Substitutions in an antibody Fv against a Microvirga DUF6894 protein

Our target is a DUF6894 domain-containing protein from Microvirga.

Its sequence is: MPRFFFDTYDGDSLVTDDEGLELGDLEAAKIEAQTTLPHMARDKLPDADQRVFMVSVRDEAGQVVMRLALTMVVEYPSQTPK

The starting Fv, with heavy and light chains each numbered sequentially, is: VH: DVQLQESGPSLVKPSQTLSLTCSVTGDSRGADPWSWIRKFPGNRLEYMGYVSSKGEAYYNPSLKSRISITRDTSKNQYYLDLNSVTTEDTATYYCANGYRGYWGQGTLVTVSA VL: DIVLTQSPATLSVTPGNSVSLSCRASQSVLNLLHWYQQKSHESPRLLIKAASILESGIPSRFSGSGSGTDFTLSINSVETEDFGMYFCQQENMGLYTFGGGTKLEIK

Here is the predicted structure of the unmutated complex.
Amino acid sequence: MPRFFFDTYDGDSLVTDDEGLELGDLEAAKIEAQTTLPHMARDKLPDADQRVFMVSVRDEAGQVVMRLALTMVVEYPSQTPK
Amino acid sequence: DVQLQESGPSLVKPSQTLSLTCSVTGDSRGADPWSWIRKFPGNRLEYMGYVSSKGEAYYNPSLKSRISITRDTSKNQYYLDLNSVTTEDTATYYCANGYRGYWGQGTLVTVSA
Amino acid sequence: DIVLTQSPATLSVTPGNSVSLSCRASQSVLNLLHWYQQKSHESPRLLIKAASILESGIPSRFSGSGSGTDFTLSINSVETEDFGMYFCQQENMGLYTFGGGTKLEIK
Repeated sequence: MPRFFFDTYDGDSLVTDDEGLELGDLEAAKIEAQTTLPHMARDKLPDADQRVFMVSVRDEAGQVVMRLALTMVVEYPSQTPK
Repeated sequence: DVQLQESGPSLVKPSQTLSLTCSVTGDSRGADPWSWIRKFPGNRLEYMGYVSSKGEAYYNPSLKSRISITRDTSKNQYYLDLNSVTTEDTATYYCANGYRGYWGQGTLVTVSA
Repeated sequence: DIVLTQSPATLSVTPGNSVSLSCRASQSVLNLLHWYQQKSHESPRLLIKAASILESGIPSRFSGSGSGTDFTLSINSVETEDFGMYFCQQENMGLYTFGGGTKLEIK
């Protein structure tokens, strides 16, 4: 089974995955990354008016094969200028 | 109101270390990374790197061998050290909070013999 | 190693007309593309975040669009205070890259 590595960024800290996971294919890696993003958001938010959470998926050659982002943005569409 | 002020020497000689301080005043949450960016003559912007809320630094690969970014959370200060400077390091240096779009006023540093 | 290419390098416009500025990424940046304005002797000012979200306090004549590799900043009915430099910026795992800029100047 191929091994995939999941580097994570919670908008502040970058954590490099040196261990990885053996998964059947890229679709399985996508599902793993999609599961990770909400957990980072729950642990970090509420925080600011903008926060980005990212997962960068690498293969065994070290090549990035997928990037995922979960972005939270606060917008005040009718707000008078400060 | 958050205010950012860069400070340090305006003139540095080649081969020396450029050292700058960013002082942040006002209501800082402290949970954000703080970045250094520079603008060269000719209006090119270069992102230099950042330091996380936990004090971990992440650098532009082009600078990795000569850059150090640190913070002192108790003083709300952020530091840039750039070693072995050349005239090509002449630029306006900014500290910034990437998520809030806050930028300091910038400080011009000239590297000249 | 993501490169942002902005075009045109200079854009001359008569106030009141509309313009579009282009930013192209060498590889996908998802929607993590931001736009900054910098006027002479000022610090950069965030205009658009996440490709299309207008920053608080920015006039509604500014708008952004695009995703992946092709992004556009549009200014409807350019005003005299809009002249200056415009930069796109991408983020990838906390590290940023800027485009080379577009100078918006009076025709």

Every structure and binding outcome here comes from a model's prediction, and none has been measured in the laboratory.

We begin with light Leu32Glu, in CDR-L1, where the leucine rests against target Val52 and Met54. By the score, the variant is far inferior to the start, which remains our working design. The model cannot place it on the target with confidence. A likely reason is the cost of burying a negative charge against two hydrophobic side chains.

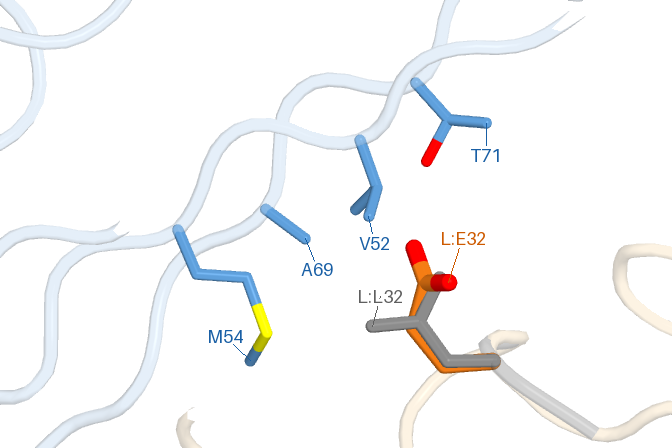
Light Leu32Glu is overlaid on the earlier pose near target Val52 and Met54, with the old side chain gray, the new one orange and target residues blue. Here and below, any dashes link polar atoms that lie close in one sampled model; the text goes by what most predictions agree on, which may be fewer bonds.

The second trial pairs light Leu32Phe, at that same site, with heavy Tyr58Phe in CDR-H2. The tyrosine touches target Leu14 and hydrogen bonds to its backbone. The pair is expected to reduce affinity, and we leave it behind. No reliable pose emerges. Removing the hydroxyl could cost a hydrogen bond, and a ring could crowd light position 32, but we cannot separate the two.

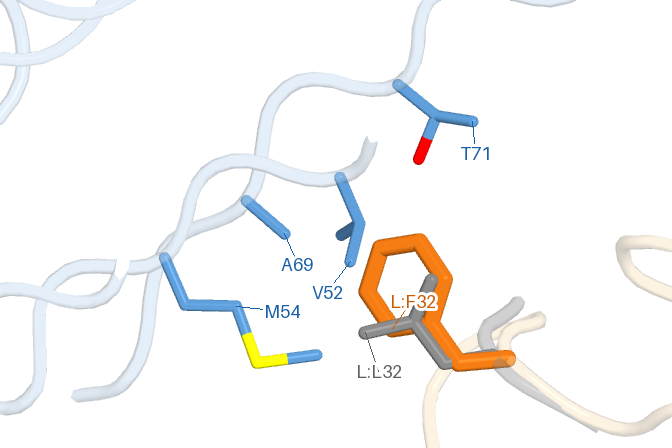
Light Leu32Phe is shown with target Val52, Met54, Ala69 and Thr71.

Next comes heavy Pro33Gly, in CDR-H1, where the proline leans on target Asp12. The score is essentially unchanged, so proline stays. Glycine only grazes that aspartate, while heavy Asp32 now contacts it, bringing like charges together, and light Lys49 gains a hydrogen bond to the backbone of target Val74. These gains and losses may cancel.

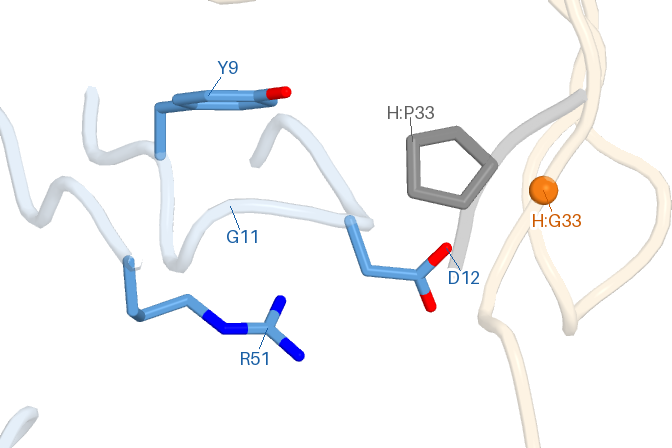
Heavy Pro33Gly is shown with target Tyr9, Gly11, Asp12 and Arg51.

Trial four combines heavy Glu56Pro and light Met93Tyr. The glutamate, in CDR-H2, just brushes target Ser13, whereas the methionine, in CDR-L3, nestles among target Asp7, Thr8, Tyr9, Leu14, Met54 and Ser56. This variant is far inferior by the score and is dropped. Its binding pose is uncertain. A rigid ring may not fit where methionine bends, and proline may also distort the heavy chain loop.

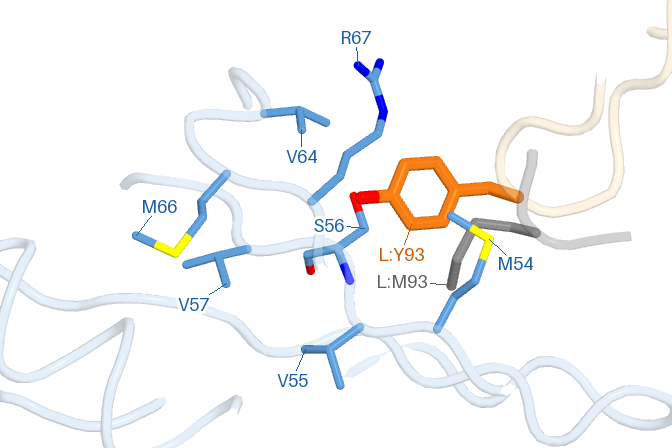
Light Met93Tyr is overlaid on the earlier pose near target Met54, Ser56 and Arg67.

Trial five makes heavy Arg100Leu, light Asn31Ser and light Asn92Arg. The old residues make only glancing contacts: heavy Arg100 with target Asp47 and Ala48, light Asn31 with target Thr71, and light Asn92 with target Met54 and Arg67. Together they are expected to reduce affinity greatly, and none is kept. The model finds no convincing complex. Charge may matter, since one arginine is removed near target Asp47 and another is added near target Arg67.

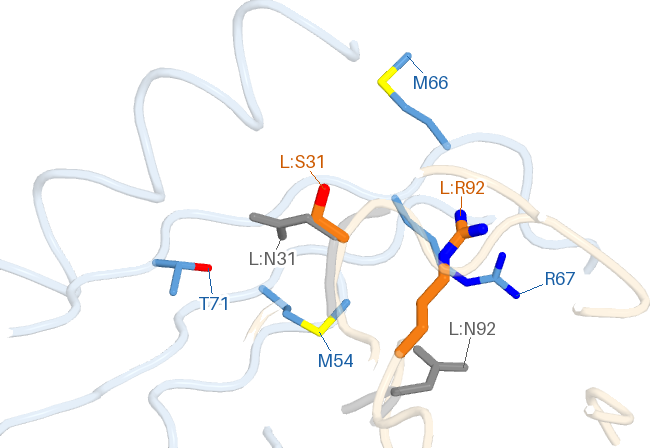
Light Asn92Arg and Asn31Ser are overlaid on the earlier pose near target Met54, Arg67 and Thr71.

Now take heavy Ser52Lys with light Met93Phe. The serine sits against target Asp12, and the methionine fills the site around target Tyr9, Leu14 and Met54. By the score this is far inferior, so the working design stands. There is no dependable pose to inspect. Lysine might complement the aspartate's charge yet be too long for the space, or the ring at light position 93 might be responsible.

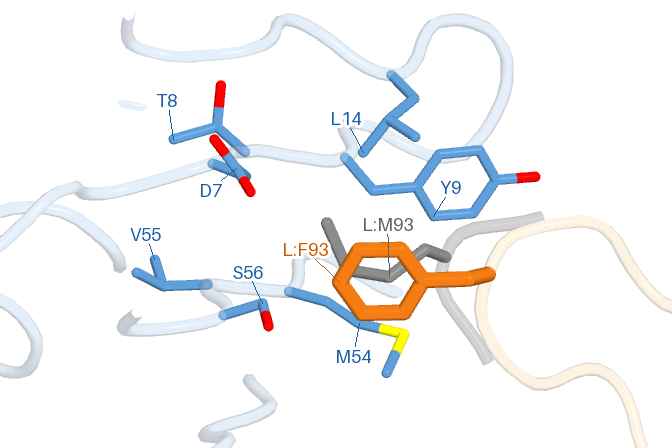
Light Met93Phe is shown among target Tyr9, Leu14, Met54 and Ser56.

Trial seven is heavy Tyr99Asp, in CDR-H3. The tyrosine lies against target Gly11, Gln50, Arg51 and Val52. Predicted affinity is about the same, and we retain tyrosine. The aspartate merely skims target Gly11, Ala48, Asp49 and Gln50, which suggests that the ring's packing contributes less than its extent would imply.

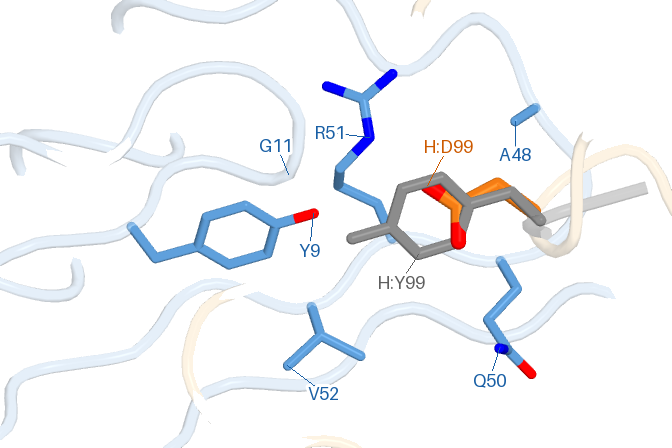
Heavy Tyr99Asp is shown with target Gly11, Gln50, Arg51 and Val52.

Trial eight brings light Leu30Phe and light Asn92Asp. The leucine, in CDR-L1, only just reaches target Arg67, Leu68 and Ala69, and the asparagine grazes target Met54 and Arg67. The pair is superior by the score and becomes the working design. Phenylalanine now packs along that stretch of strand, and aspartate forms a salt bridge with target Arg67. Fuller packing and complementary charge both plausibly help, though neither is tested alone.

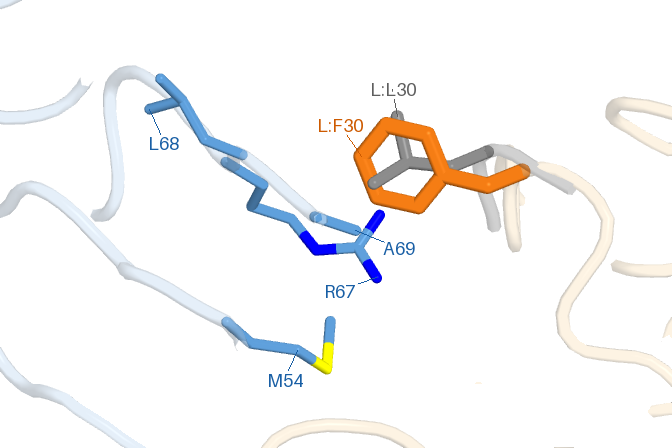
Light Leu30Phe is shown with target Met54, Arg67, Leu68 and Ala69.

On this background comes light Met93Arg, replacing the methionine that contacts target Tyr9, Leu14, Met54 and their neighbors. It is expected to reduce affinity sharply, and methionine stays. The model no longer settles on a trustworthy pose. Arginine is flexible, but it is also longer and charged, probably a poor match for this partly hydrophobic site. A snug fit around methionine would also agree with both aromatic variants.

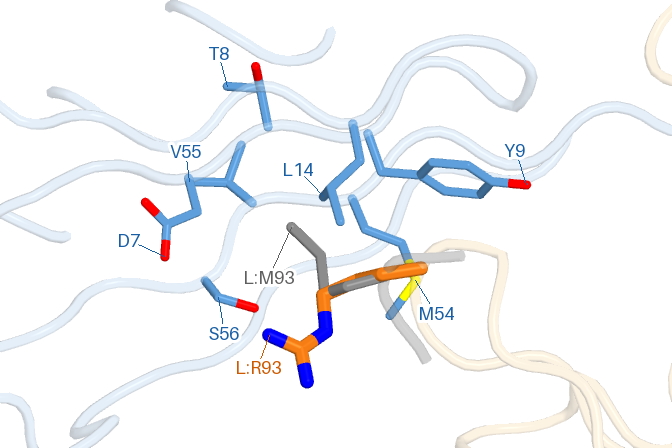
Light Met93Arg is shown among target Asp7, Tyr9, Leu14 and Met54.

Trial ten is light Leu32Asn, returning to the leucine beside target Val52 and Met54. This substitution is expected to enhance affinity, and we carry it forward. Asparagine keeps the valine contact and hydrogen bonds to target Thr71, while light His34 gains a hydrogen bond to target Gln50. The site seems to welcome a compact, neutral polar group, where glutamate was longer and charged and phenylalanine was bulkier.

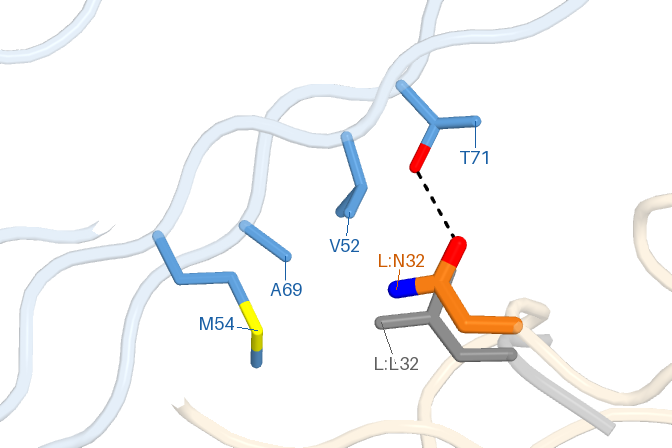
Light Leu32Asn is shown with target Val52, Met54, Ala69 and Thr71.

We turn to heavy Arg29Val, in CDR-H1, where the arginine has no persistent contact with the target. The variant is superior by the score, so valine joins the working design. Valine makes no lasting contact either, and light Lys49 loses its packing against target Gln50. The contacts do not explain this gain.

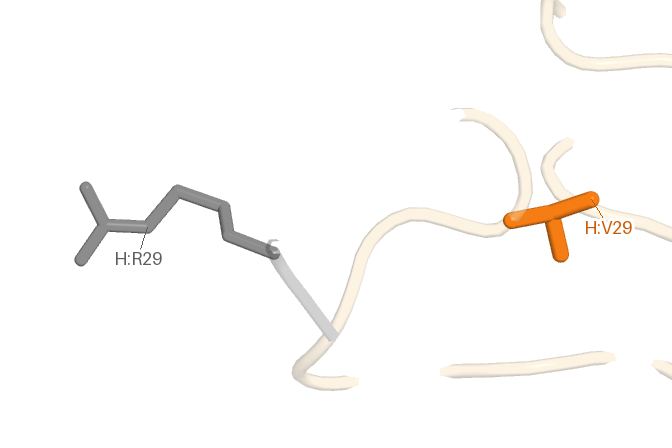
Heavy Arg29Val is shown with the old binder overlaid on the new pose and no target residue near enough to draw.

Trial twelve couples heavy Tyr99Leu with light Phe30Leu. At this stage the tyrosine touches target Gly11 and Arg51, and the phenylalanine covers target Met54, Arg67, Leu68 and Ala69. The result is inferior by the score and is set aside. Heavy Leu99 only brushes target Gln50, and light Leu30 holds just target Leu68 and Ala69. Light Asn32 and His34 also lose their hydrogen bonds to the target. Since heavy position 99 tolerated aspartate earlier, the missing light chain ring is the likelier cause, though the background has changed.

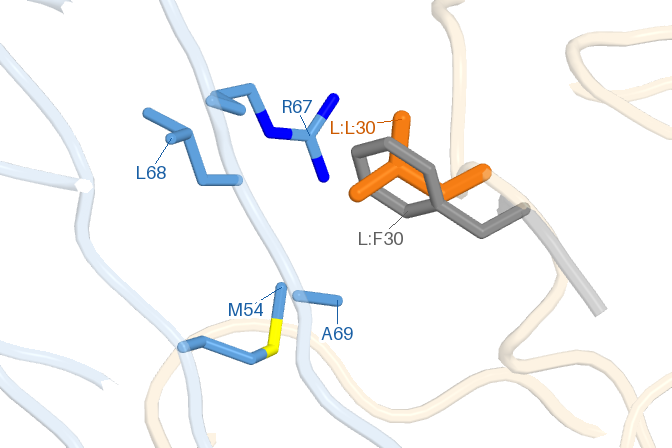
Light Phe30Leu is shown with target Met54, Arg67, Leu68 and Ala69.

Trial thirteen makes heavy Lys54Ser, light Ser56Arg and light Glu91Asn. The lysine grazes target Ser13, the serine in CDR-L2 has no stable partner, and the glutamate touches target Tyr9 and Val52, hydrogen bonding to the tyrosine. The combination is expected to enhance affinity, and all three are kept. Heavy Ser54 still grazes target Ser13, light Arg56 reaches target Tyr76, and light Asn91 keeps its packing and hydrogen bond with target Tyr9 but leaves the valine. Elsewhere, heavy Tyr58 gains contact with target Ser13, heavy Tyr99 hydrogen bonds to the backbone of target Gly11, and light Lys49 regains target Gln50, although light Tyr96 loses its hydrogen bond to target Tyr9. A wider interface and less buried charge may both contribute, but no single substitution can take the credit.

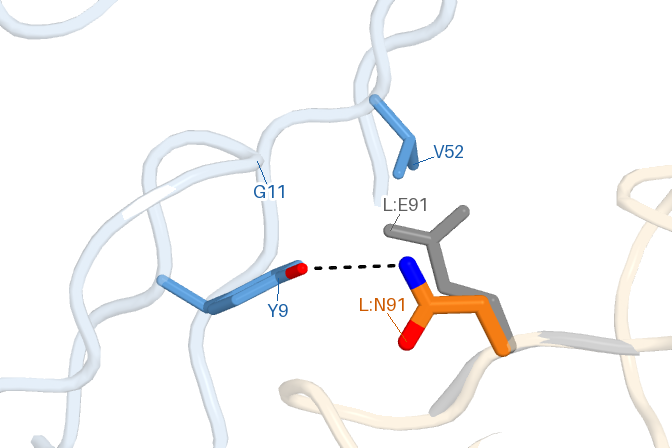
Light Glu91Asn is shown with target Tyr9, Gly11 and Val52.

Trial fourteen restores three starting residues through light Phe30Leu, Asn32Leu and Arg56Ser. The phenylalanine spans target Met54 and Arg67 through Ala69, the asparagine engages target Val52 and Thr71, and the arginine rests on target Tyr76. By the score the variant is far inferior, and we discard it. Light Leu30 scarcely reaches target Ala69, light Leu32 touches target Val52 and Thr71 without the hydrogen bond, and light Ser56 only skims target Tyr76. The recently gained contacts of heavy Tyr58 and Tyr99 disappear, as does that of light Ala50 with target Val73. These losses probably add up.

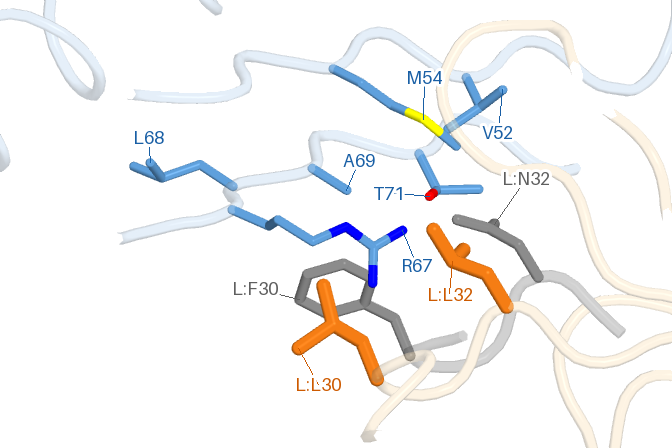
Light Asn32Leu and Phe30Leu are shown with target Val52, Met54, Arg67, Ala69 and Thr71.

Trial fifteen is heavy Ser53Tyr, in CDR-H2. The serine hydrogen bonds to target Asp12 through both its backbone and its side chain. The substitution is expected to reduce affinity greatly, so serine stays. The model cannot position this variant reliably. Tyrosine has a hydroxyl too, but carries it on a large ring, probably too far out to preserve that close arrangement.

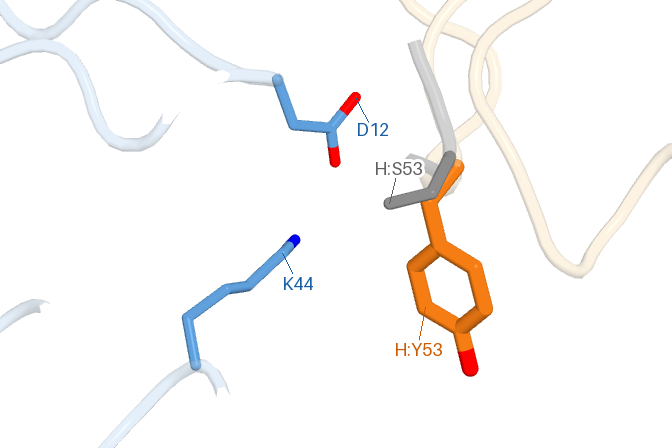
Heavy Ser53Tyr is overlaid on the earlier pose near target Asp12 and Lys44.

The best design overall is therefore the one from trial thirteen. It carries heavy Arg29Val and Lys54Ser, with light Leu30Phe, Leu32Asn, Ser56Arg, Glu91Asn and Asn92Asp. It is far superior to the start by the score, and its interface is predicted with confidence.

Its sequence is: VH: DVQLQESGPSLVKPSQTLSLTCSVTGDSVGADPWSWIRKFPGNRLEYMGYVSSSGEAYYNPSLKSRISITRDTSKNQYYLDLNSVTTEDTATYYCANGYRGYWGQGTLVTVSA VL: DIVLTQSPATLSVTPGNSVSLSCRASQSVFNNLHWYQQKSHESPRLLIKAASILERGIPSRFSGSGSGTDFTLSINSVETEDFGMYFCQQNDMGLYTFGGGTKLEIK

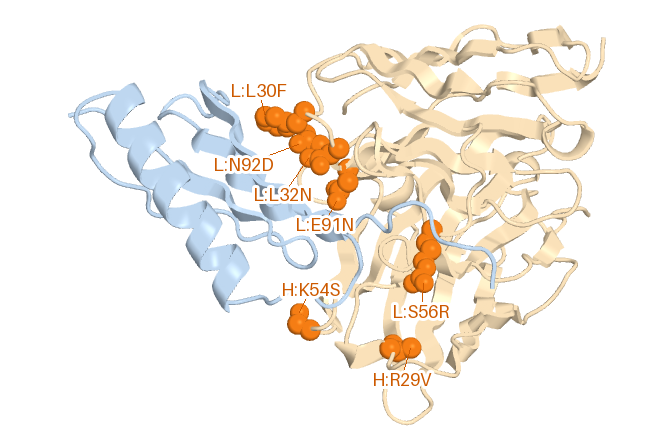
The final complex shows the target in pale blue, the binder in pale orange and the side chains that differ from the start as orange spheres.

So what does this target want from a binder? On the light chain, the predictions favor flexible, uncharged Met93 against target Tyr9, Leu14 and Met54, and compact, neutral Asn32 hydrogen bonding to target Thr71. Both have support from single substitutions. From combined substitutions, they also favor an aromatic ring at light position 30 along target Arg67 through Ala69, an acid at light 92 facing target Arg67, an amide at light 91 by target Tyr9, and a long arginine at light 56 reaching target Tyr76.

On the heavy chain, the predictions favor small, hydrogen bonding Ser53 at target Asp12, with heavy Tyr50 and Ser52 alongside. The best model also keeps heavy Tyr58 on the backbone of target Leu14 and pairs heavy Arg100 with target Asp47 in a salt bridge. Heavy positions 33 and 99 appear more forgiving, and valine is preferred at heavy 29 for reasons we cannot see. The predictions argue against a negative charge at light 32, arginine at light 93 and a bulky ring at heavy 53. Less directly, they also discourage rings at light 32 and 93, and giving up the ring at light 30.